Biochemist: The target is a ribosomal protein S18 acetylase RimI-like enzyme from Herbiconiux.

Target sequence: MPEIALRPFDPARAGDRAAVLEICVRTGDAGRDASGLHPDLRVLTDRWATPYLDLEPALAVLATVGDEVVGYVLGTADTVRFAERFAAHPSSLTPLERRKHAGRLLIVEAADLPAHLHIDLLPAAQGRGAGRALIEAFVAALPAGTAGVHLGVDAANTGAQAFYPRVGFRELRRDADGVLFGRMLG

Starting nanobody sequence: QVQLQESGGGLVQPGSSLRLSCAASGFDFSLYSMHWVRQAPGKGPEWVSSIGARGTFTNYATSVKGRFSISRDNPSKTLYLQMNSLRPEDSAVYYCARYKSSFPVKGSDDIDYRGQGTQVTVSS

Predicted structure:
Amino acid sequence: MPEIALRPFDPARAGDRAAVLEICVRTGDAGRDASGLHPDLRVLTDRWATPYLDLEPALAVLATVGDEVVGYVLGTADTVRFAERFAAHPSSLTPLERRKHAGRLLIVEAADLPAHLHIDLLPAAQGRGAGRALIEAFVAALPAGTAGVHLGVDAANTGAQAFYPRVGFRELRRDADGVLFGRMLG
Amino acid sequence: QVQLQESGGGLVQPGSSLRLSCAASGFDFSLYSMHWVRQAPGKGPEWVSSIGARGTFTNYATSVKGRFSISRDNPSKTLYLQMNSLRPEDSAVYYCARYKSSFPVKGSDDIDYRGQGTQVTVSS
């Protein structure tokens, strides 16, 4: 099988952005394809991908097989600051939608775990070590002294829920919609 | 059952102050960021302010920044909005609101829970 490689997201490379947005959609329903679930798929990508690529491009890392992008990690080192920048960042979302989502980002745990990330892999790339490699690349790109990182996983995404404990995350809490994981750094 | 109940509205003159309250029950209030949203007749909902779960992070709509102050008291499960220098354009029904989940989940429903609202009327 062709080997998965990692490389930085290149904001000057239009194909990189397009690939991230396509994968975001194809994995946007608890890890499954969300393309049929939204009349305007920008409501998904403008919450979960585009703002990170625009505001935090240096933290975005791609997984590739040859020239094909098959997954990514993206996120922010400072959730509180990112939330304010997100609310001010024009997109297909209305000002109300941006402010509501920004408020949702401001979870209690962001004080102790200021970074957060999102990882998405196409099904063919899963189970091959790419998820672990993407997480470690993201952590390595964070500013020195970043205390921790968090992420949320959909309650229906049992594969992702099983994955994160194997790579050093622990469950912080859960509700009907999902599971919150965290990992201390340093 | 998640329940949110707003109070403290009324009819006031321009330049007056009001303090709105939102009593919360049926969930762990201390885990959720909270919001104030208002809706004037014939208009869609307008976000007013947000406060993080610990009360240390706040955001305001430009139209109210410097005049309104959001706060919370987690032990009493109560959210507040102090409204100063009220203007006729602040007249609306004010709702407190909460996300369905206390943390972001990709692809999940962003449905807010909100109360029945409290009317604020600023007469010119």

None of these binders has been made or tested; structures and binding effects alike are predictions.

Up, down or flat: how does the nanobody's S50R swap affect binding?

Structural biologist: Down, as predicted. S50 in CDR2 only grazes the target's R99, and with arginine there the complex can't be modelled reliably. The long side chain may crowd or repel R99. The starting design remains the baseline.

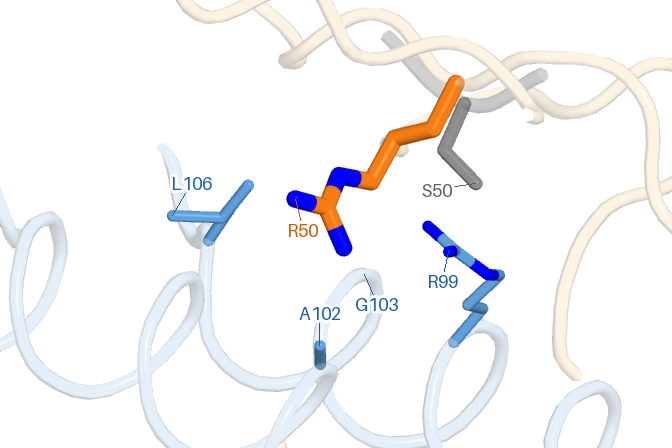
S50R beside target R99, A102, G103 and L106, with the old side chain gray, the new one orange and target residues blue. Here and below, any dashes link polar atoms that lie close in one sampled model; the text follows the consensus of the predictions, so the two can differ.

Biochemist: Summarise the binding consequence of S33R.

Structural biologist: Reduced predicted binding. S33 in CDR1 hydrogen-bonds to the backbone of target G103, while the variant finds no dependable pose. I infer that arginine is too bulky so close to that helix.

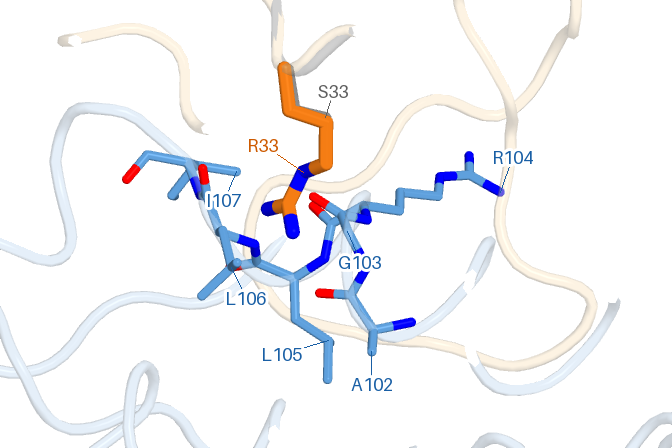
S33R laid onto the earlier design's pose, with target residues A102 through I107.

Biochemist: Is Y99H with D109Y something I'd regret ordering?

Structural biologist: Probably; predicted binding gets far worse. In CDR3, Y99 hydrogen-bonds to the target backbone at K100 and H101 and rests against target K100 and R104, whereas D109 has no lasting contact. The variant's placement is uncertain, and neither swap can be blamed alone.

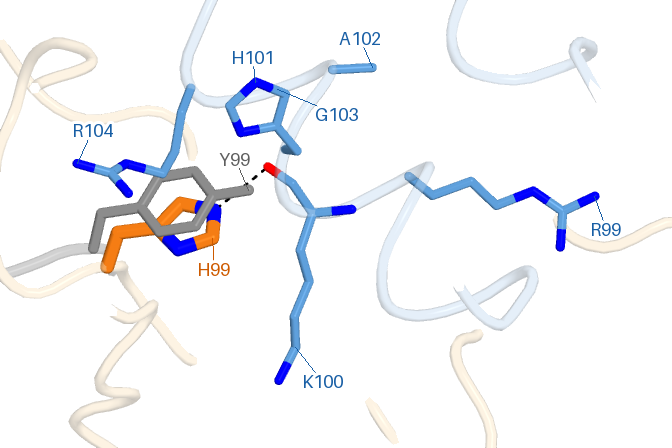
Y99H with target residues R99 through R104.

Biochemist: Does F103V leave binding intact?

Structural biologist: Yes, and it's predicted to improve it. Valine at this CDR3 position still lies against target G178, V179 and L180 but gives up G152 and D175. Binder S102 gains a hydrogen bond to D175 and binder P104 meets target I107, though binder D112 loses its salt bridge to target K100. A smaller hydrophobic group may let the loop settle better against the strands. This becomes the baseline.

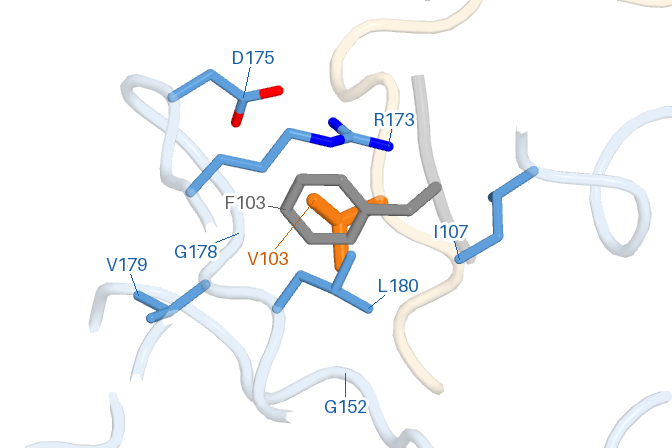
F103V with target I107, G152, D175, G178, V179 and L180.

Biochemist: Can you tell me whether Y32R damages the interface?

Structural biologist: Yes, binding is expected to suffer badly. Y32 in CDR1 hydrogen-bonds to target D175. Arginine could in principle pair with that aspartate, but no trustworthy pose emerges, so the cause is unclear.

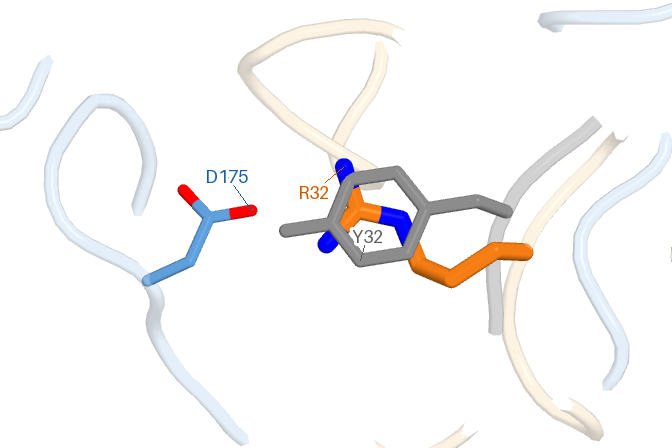
Y32R with target D175.

Biochemist: Would one anticipate P104D binding less well than the baseline?

Structural biologist: Yes, weaker binding is predicted. P104 in CDR3 nestles among target W48, R104, L105 and I107. Aspartate hydrogen-bonds to W48 and still touches L105, but loses the rest. This largely nonpolar patch probably prefers a rigid, uncharged ring.

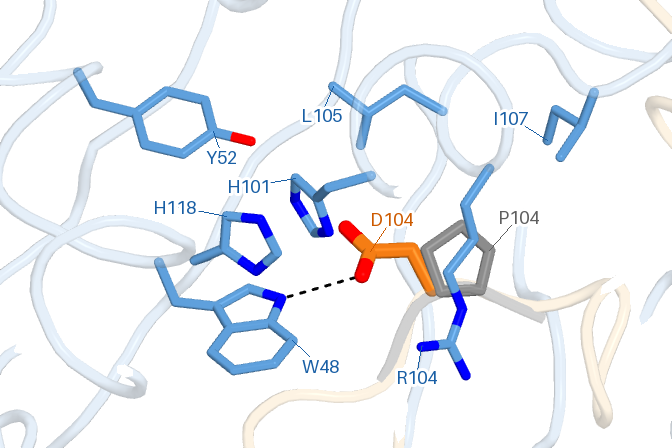
P104D with target W48, R104, L105 and I107.

Biochemist: Up, down or flat for K100H?

Structural biologist: Down, in the prediction. The binder's K100, in CDR3, lies against target D177, and histidine makes a hydrogen bond there instead. Being mostly neutral, it may complement that acidic loop less well than lysine.

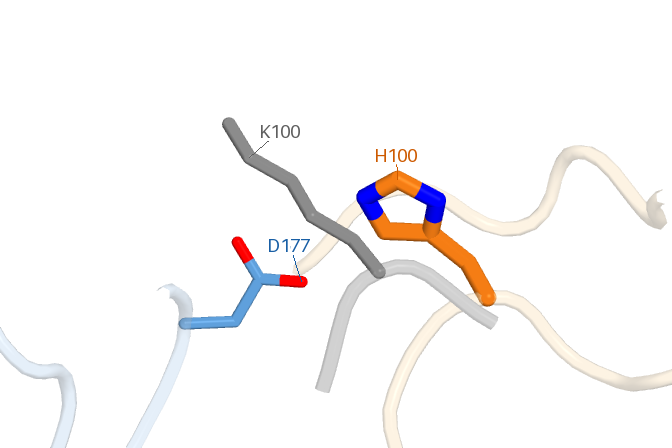
K100H with target D177.

Biochemist: Sum up what S30G does to binding.

Structural biologist: It enhances predicted binding. Serine and glycine alike only brush target V108 from CDR1, so the contacts don't explain the gain. Glycine's backbone freedom might help the loop. The swap joins the baseline.

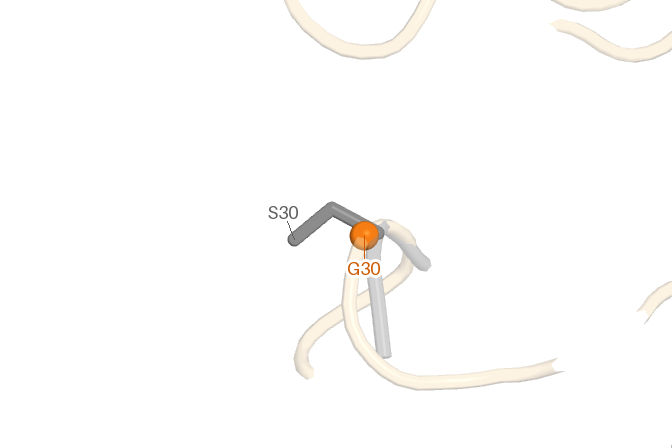
S30G, with no target residue close enough to draw.

Biochemist: Would I regret ordering Y32F with G107E?

Structural biologist: Probably; modelled binding gets much worse. Without its hydroxyl, binder residue 32 loses the hydrogen bond to target D175. E107 in CDR3 reaches target G28, D29 and A30, bonding to the A30 backbone, but brings its negative charge close to target D154. Either cost could be responsible.

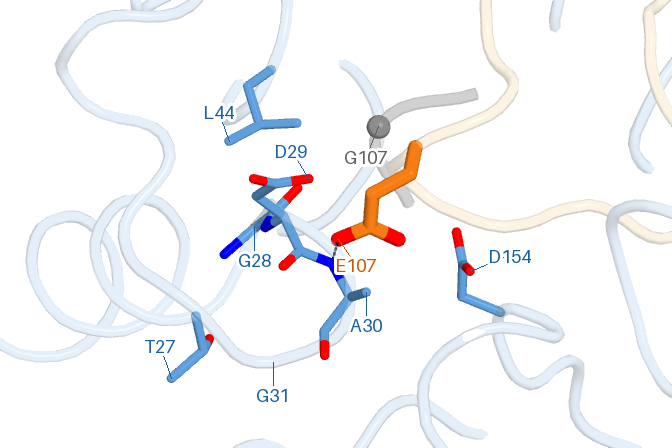
G107E with target G28, D29, A30 and D154.

Biochemist: Does Y99L leave binding intact?

Structural biologist: No, it's predicted to impair it. In this baseline, Y99 leans on target R104. Leucine keeps that contact and adds target K100, but binder Y32 loses its bond to target D175, and binder F57 leaves target A102. Removing the aromatic ring may shift how the nanobody sits.

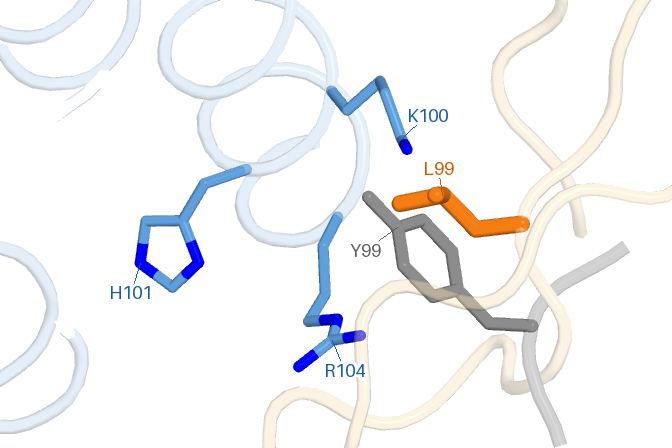
Y99L with target K100, H101 and R104.

Biochemist: Can you say whether A53V with V105F damages the interface?

Structural biologist: No damage is predicted; binding likely benefits. In CDR2, V53 packs against target V108, which alanine hardly reaches. In CDR3, F105 keeps valine's contacts with target G152, V153 and D154 and extends to D177 and G178. Both plausibly fill space better, though their contributions can't be separated. Both enter the baseline.

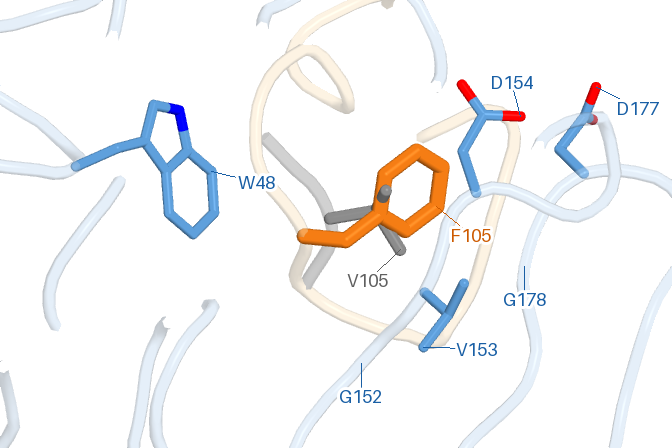
V105F with target G152, V153, D154, D177 and G178.

Biochemist: Would you anticipate weaker binding from S33D?

Structural biologist: Yes, far weaker binding is expected. Serine now only skims target R104, while aspartate forms a salt bridge with it. However, binder L31 loses target V108 and R173, and binder Y32 loses its bond to target D175. The new pairing seems to come at the expense of the neighbouring CDR1 contacts.

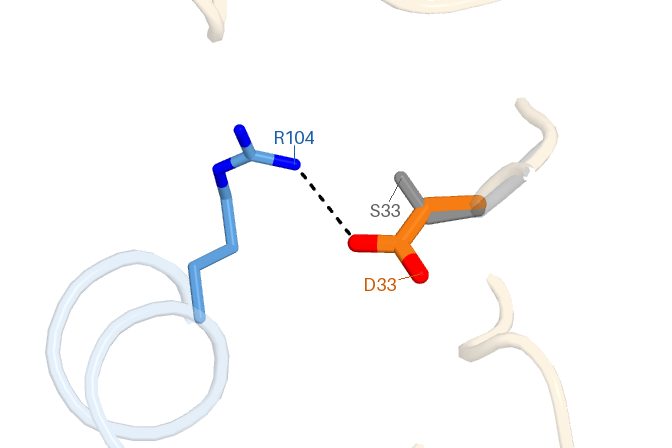
S33D with target R104, the old binder laid onto the new pose.

Biochemist: Up, down or flat when S33D comes with K106P?

Structural biologist: Down, by prediction. Here D33 hydrogen-bonds to the backbone of target R104. K106 in CDR3 has a salt bridge to target D120, hydrogen bonds to T27 and the C24 backbone, and packing against C24, G28, L44 and W48. Proline keeps only W48. Yet the drop is smaller than for S33D alone, so those losses may not be the cause.

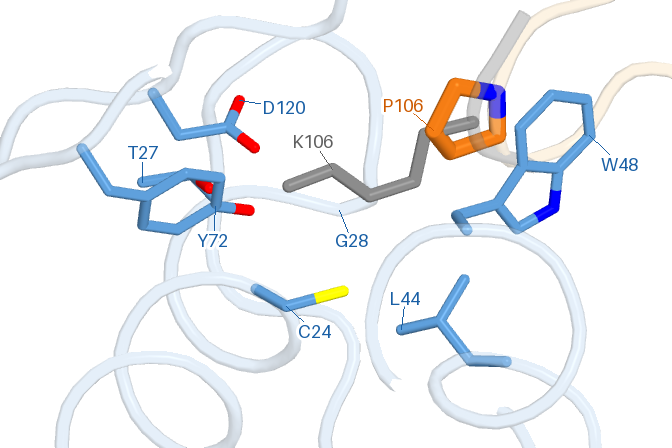
K106P with target C24, T27, G28, L44, W48 and D120.

Biochemist: Summarise the consequence of K106P with D110E.

Structural biologist: Essentially unaltered binding in the model, and the baseline stays. Proline again retains only target W48, and neither acid at CDR3 position 110 holds a steady contact. Perhaps lysine's polar bonds barely repay the cost of stripping water from its charge.

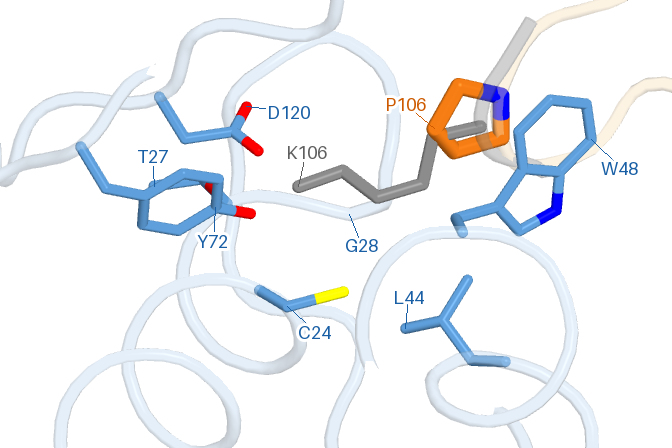
K106P with target C24, T27, W48, Y72 and D120.

Biochemist: Is Y99Q an order I'd regret?

Structural biologist: Probably; computed binding gets worse. Glutamine still touches target R104, but binder S101 and V103 lose their backbone hydrogen bonds to that arginine. Tyrosine's ring may help hold it in position for CDR3, which would also fit the other swaps at 99.

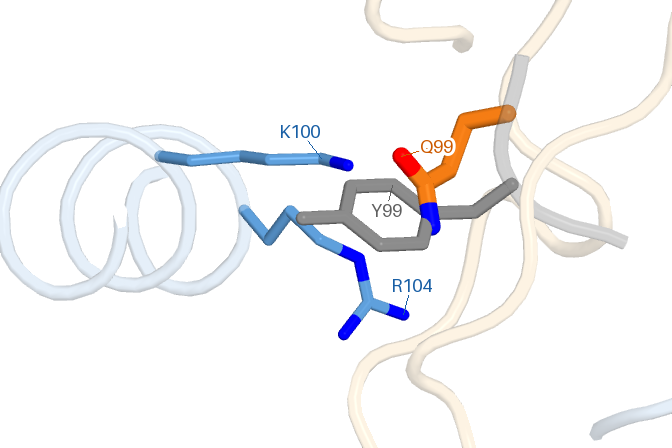
Y99Q with target K100 and R104.

Biochemist: Does T58E leave binding intact?

Structural biologist: Yes, predicted binding is essentially untouched. The backbone of T58 in CDR2 hydrogen-bonds to target R99, whereas glutamate makes no persistent contact. Binder D109 also loses its salt bridge to target R47, suggesting that neither link is critical. The swap isn't carried forward.

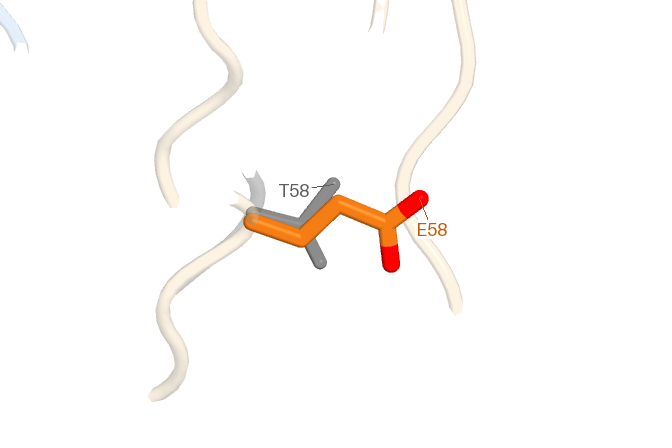
T58E, with no target residue near enough to draw.

Biochemist: Could you tell me whether T56N with K106P harms the interface?

Structural biologist: No, binding is expected to hold. Position 56 in CDR2 has no stable target contact either way. Proline once more gives up lysine's polar network, while binder D109 gains contact with target W48, possibly a partial compensation. The baseline is unchanged.

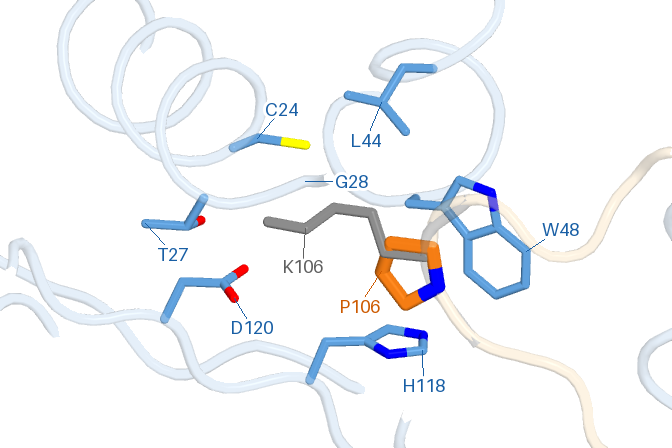
K106P with target C24, T27, W48, H118 and D120.

Biochemist: Would one anticipate F105R binding less well than the baseline?

Structural biologist: No, comparable binding is predicted. Arginine still lies along target G152, V153 and D154, adding a salt bridge to D154 and a hydrogen bond to the D177 backbone. But it sits near the target's positive R104, and binder P104 loses target W48. Gains and costs may cancel, and phenylalanine stays.

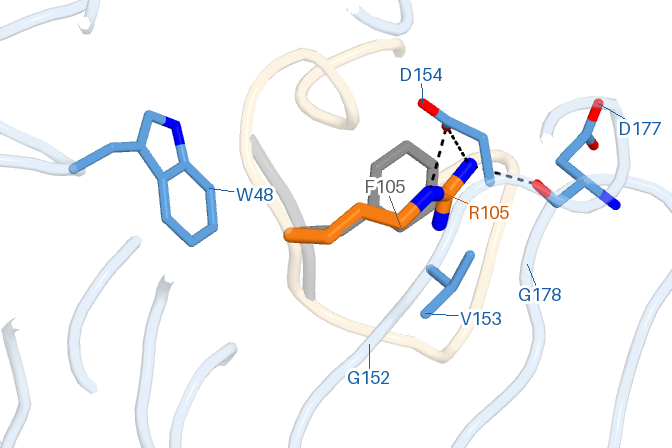
F105R with target W48, G152, V153, D154 and D177.

Biochemist: Which design comes out best overall?

Structural biologist: The one carrying S30G, A53V, F103V and V105F. It's predicted to bind far better than the starting nanobody, with a confidently modelled interface.

Its sequence: QVQLQESGGGLVQPGSSLRLSCAASGFDFGLYSMHWVRQAPGKGPEWVSSIGVRGTFTNYATSVKGRFSISRDNPSKTLYLQMNSLRPEDSAVYYCARYKSSVPFKGSDDIDYRGQGTQVTVSS

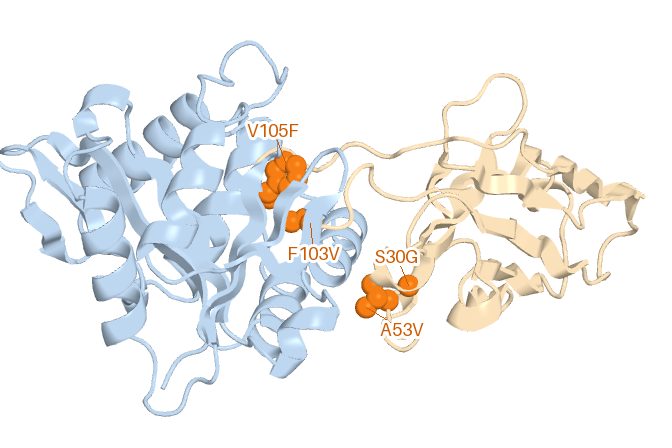
The whole final complex, with the target pale blue, the binder pale orange and side chains that differ from the start as orange spheres.

Biochemist: So what does this target want from a binder?

Structural biologist: The predictions favor an interface led by CDR3, with well-fitted nonpolar side chains. That means compact valine at 103 against target G178, V179 and L180, and proline at 104 against target W48, L105 and I107. Phenylalanine at 105 and valine at 53 are favored as a pair, with arginine doing about as well at 105.

Around that core, they favor tyrosine at 99 against target R104, lysine over histidine at 100, and glycine at 30. Binder Y32, S101 and S102 supply hydrogen bonds to target D175, and position 33 does best as a small, neutral serine.

They argue against arginine at binder positions 32, 33 or 50, aspartate at 33 or 104, and Y32F combined with G107E. Positions 56, 58, 106 and 110 appear tolerant of the swaps tried, despite K106's extensive contacts. A new salt bridge is no guarantee of better predicted binding, particularly when neighbouring contacts are lost.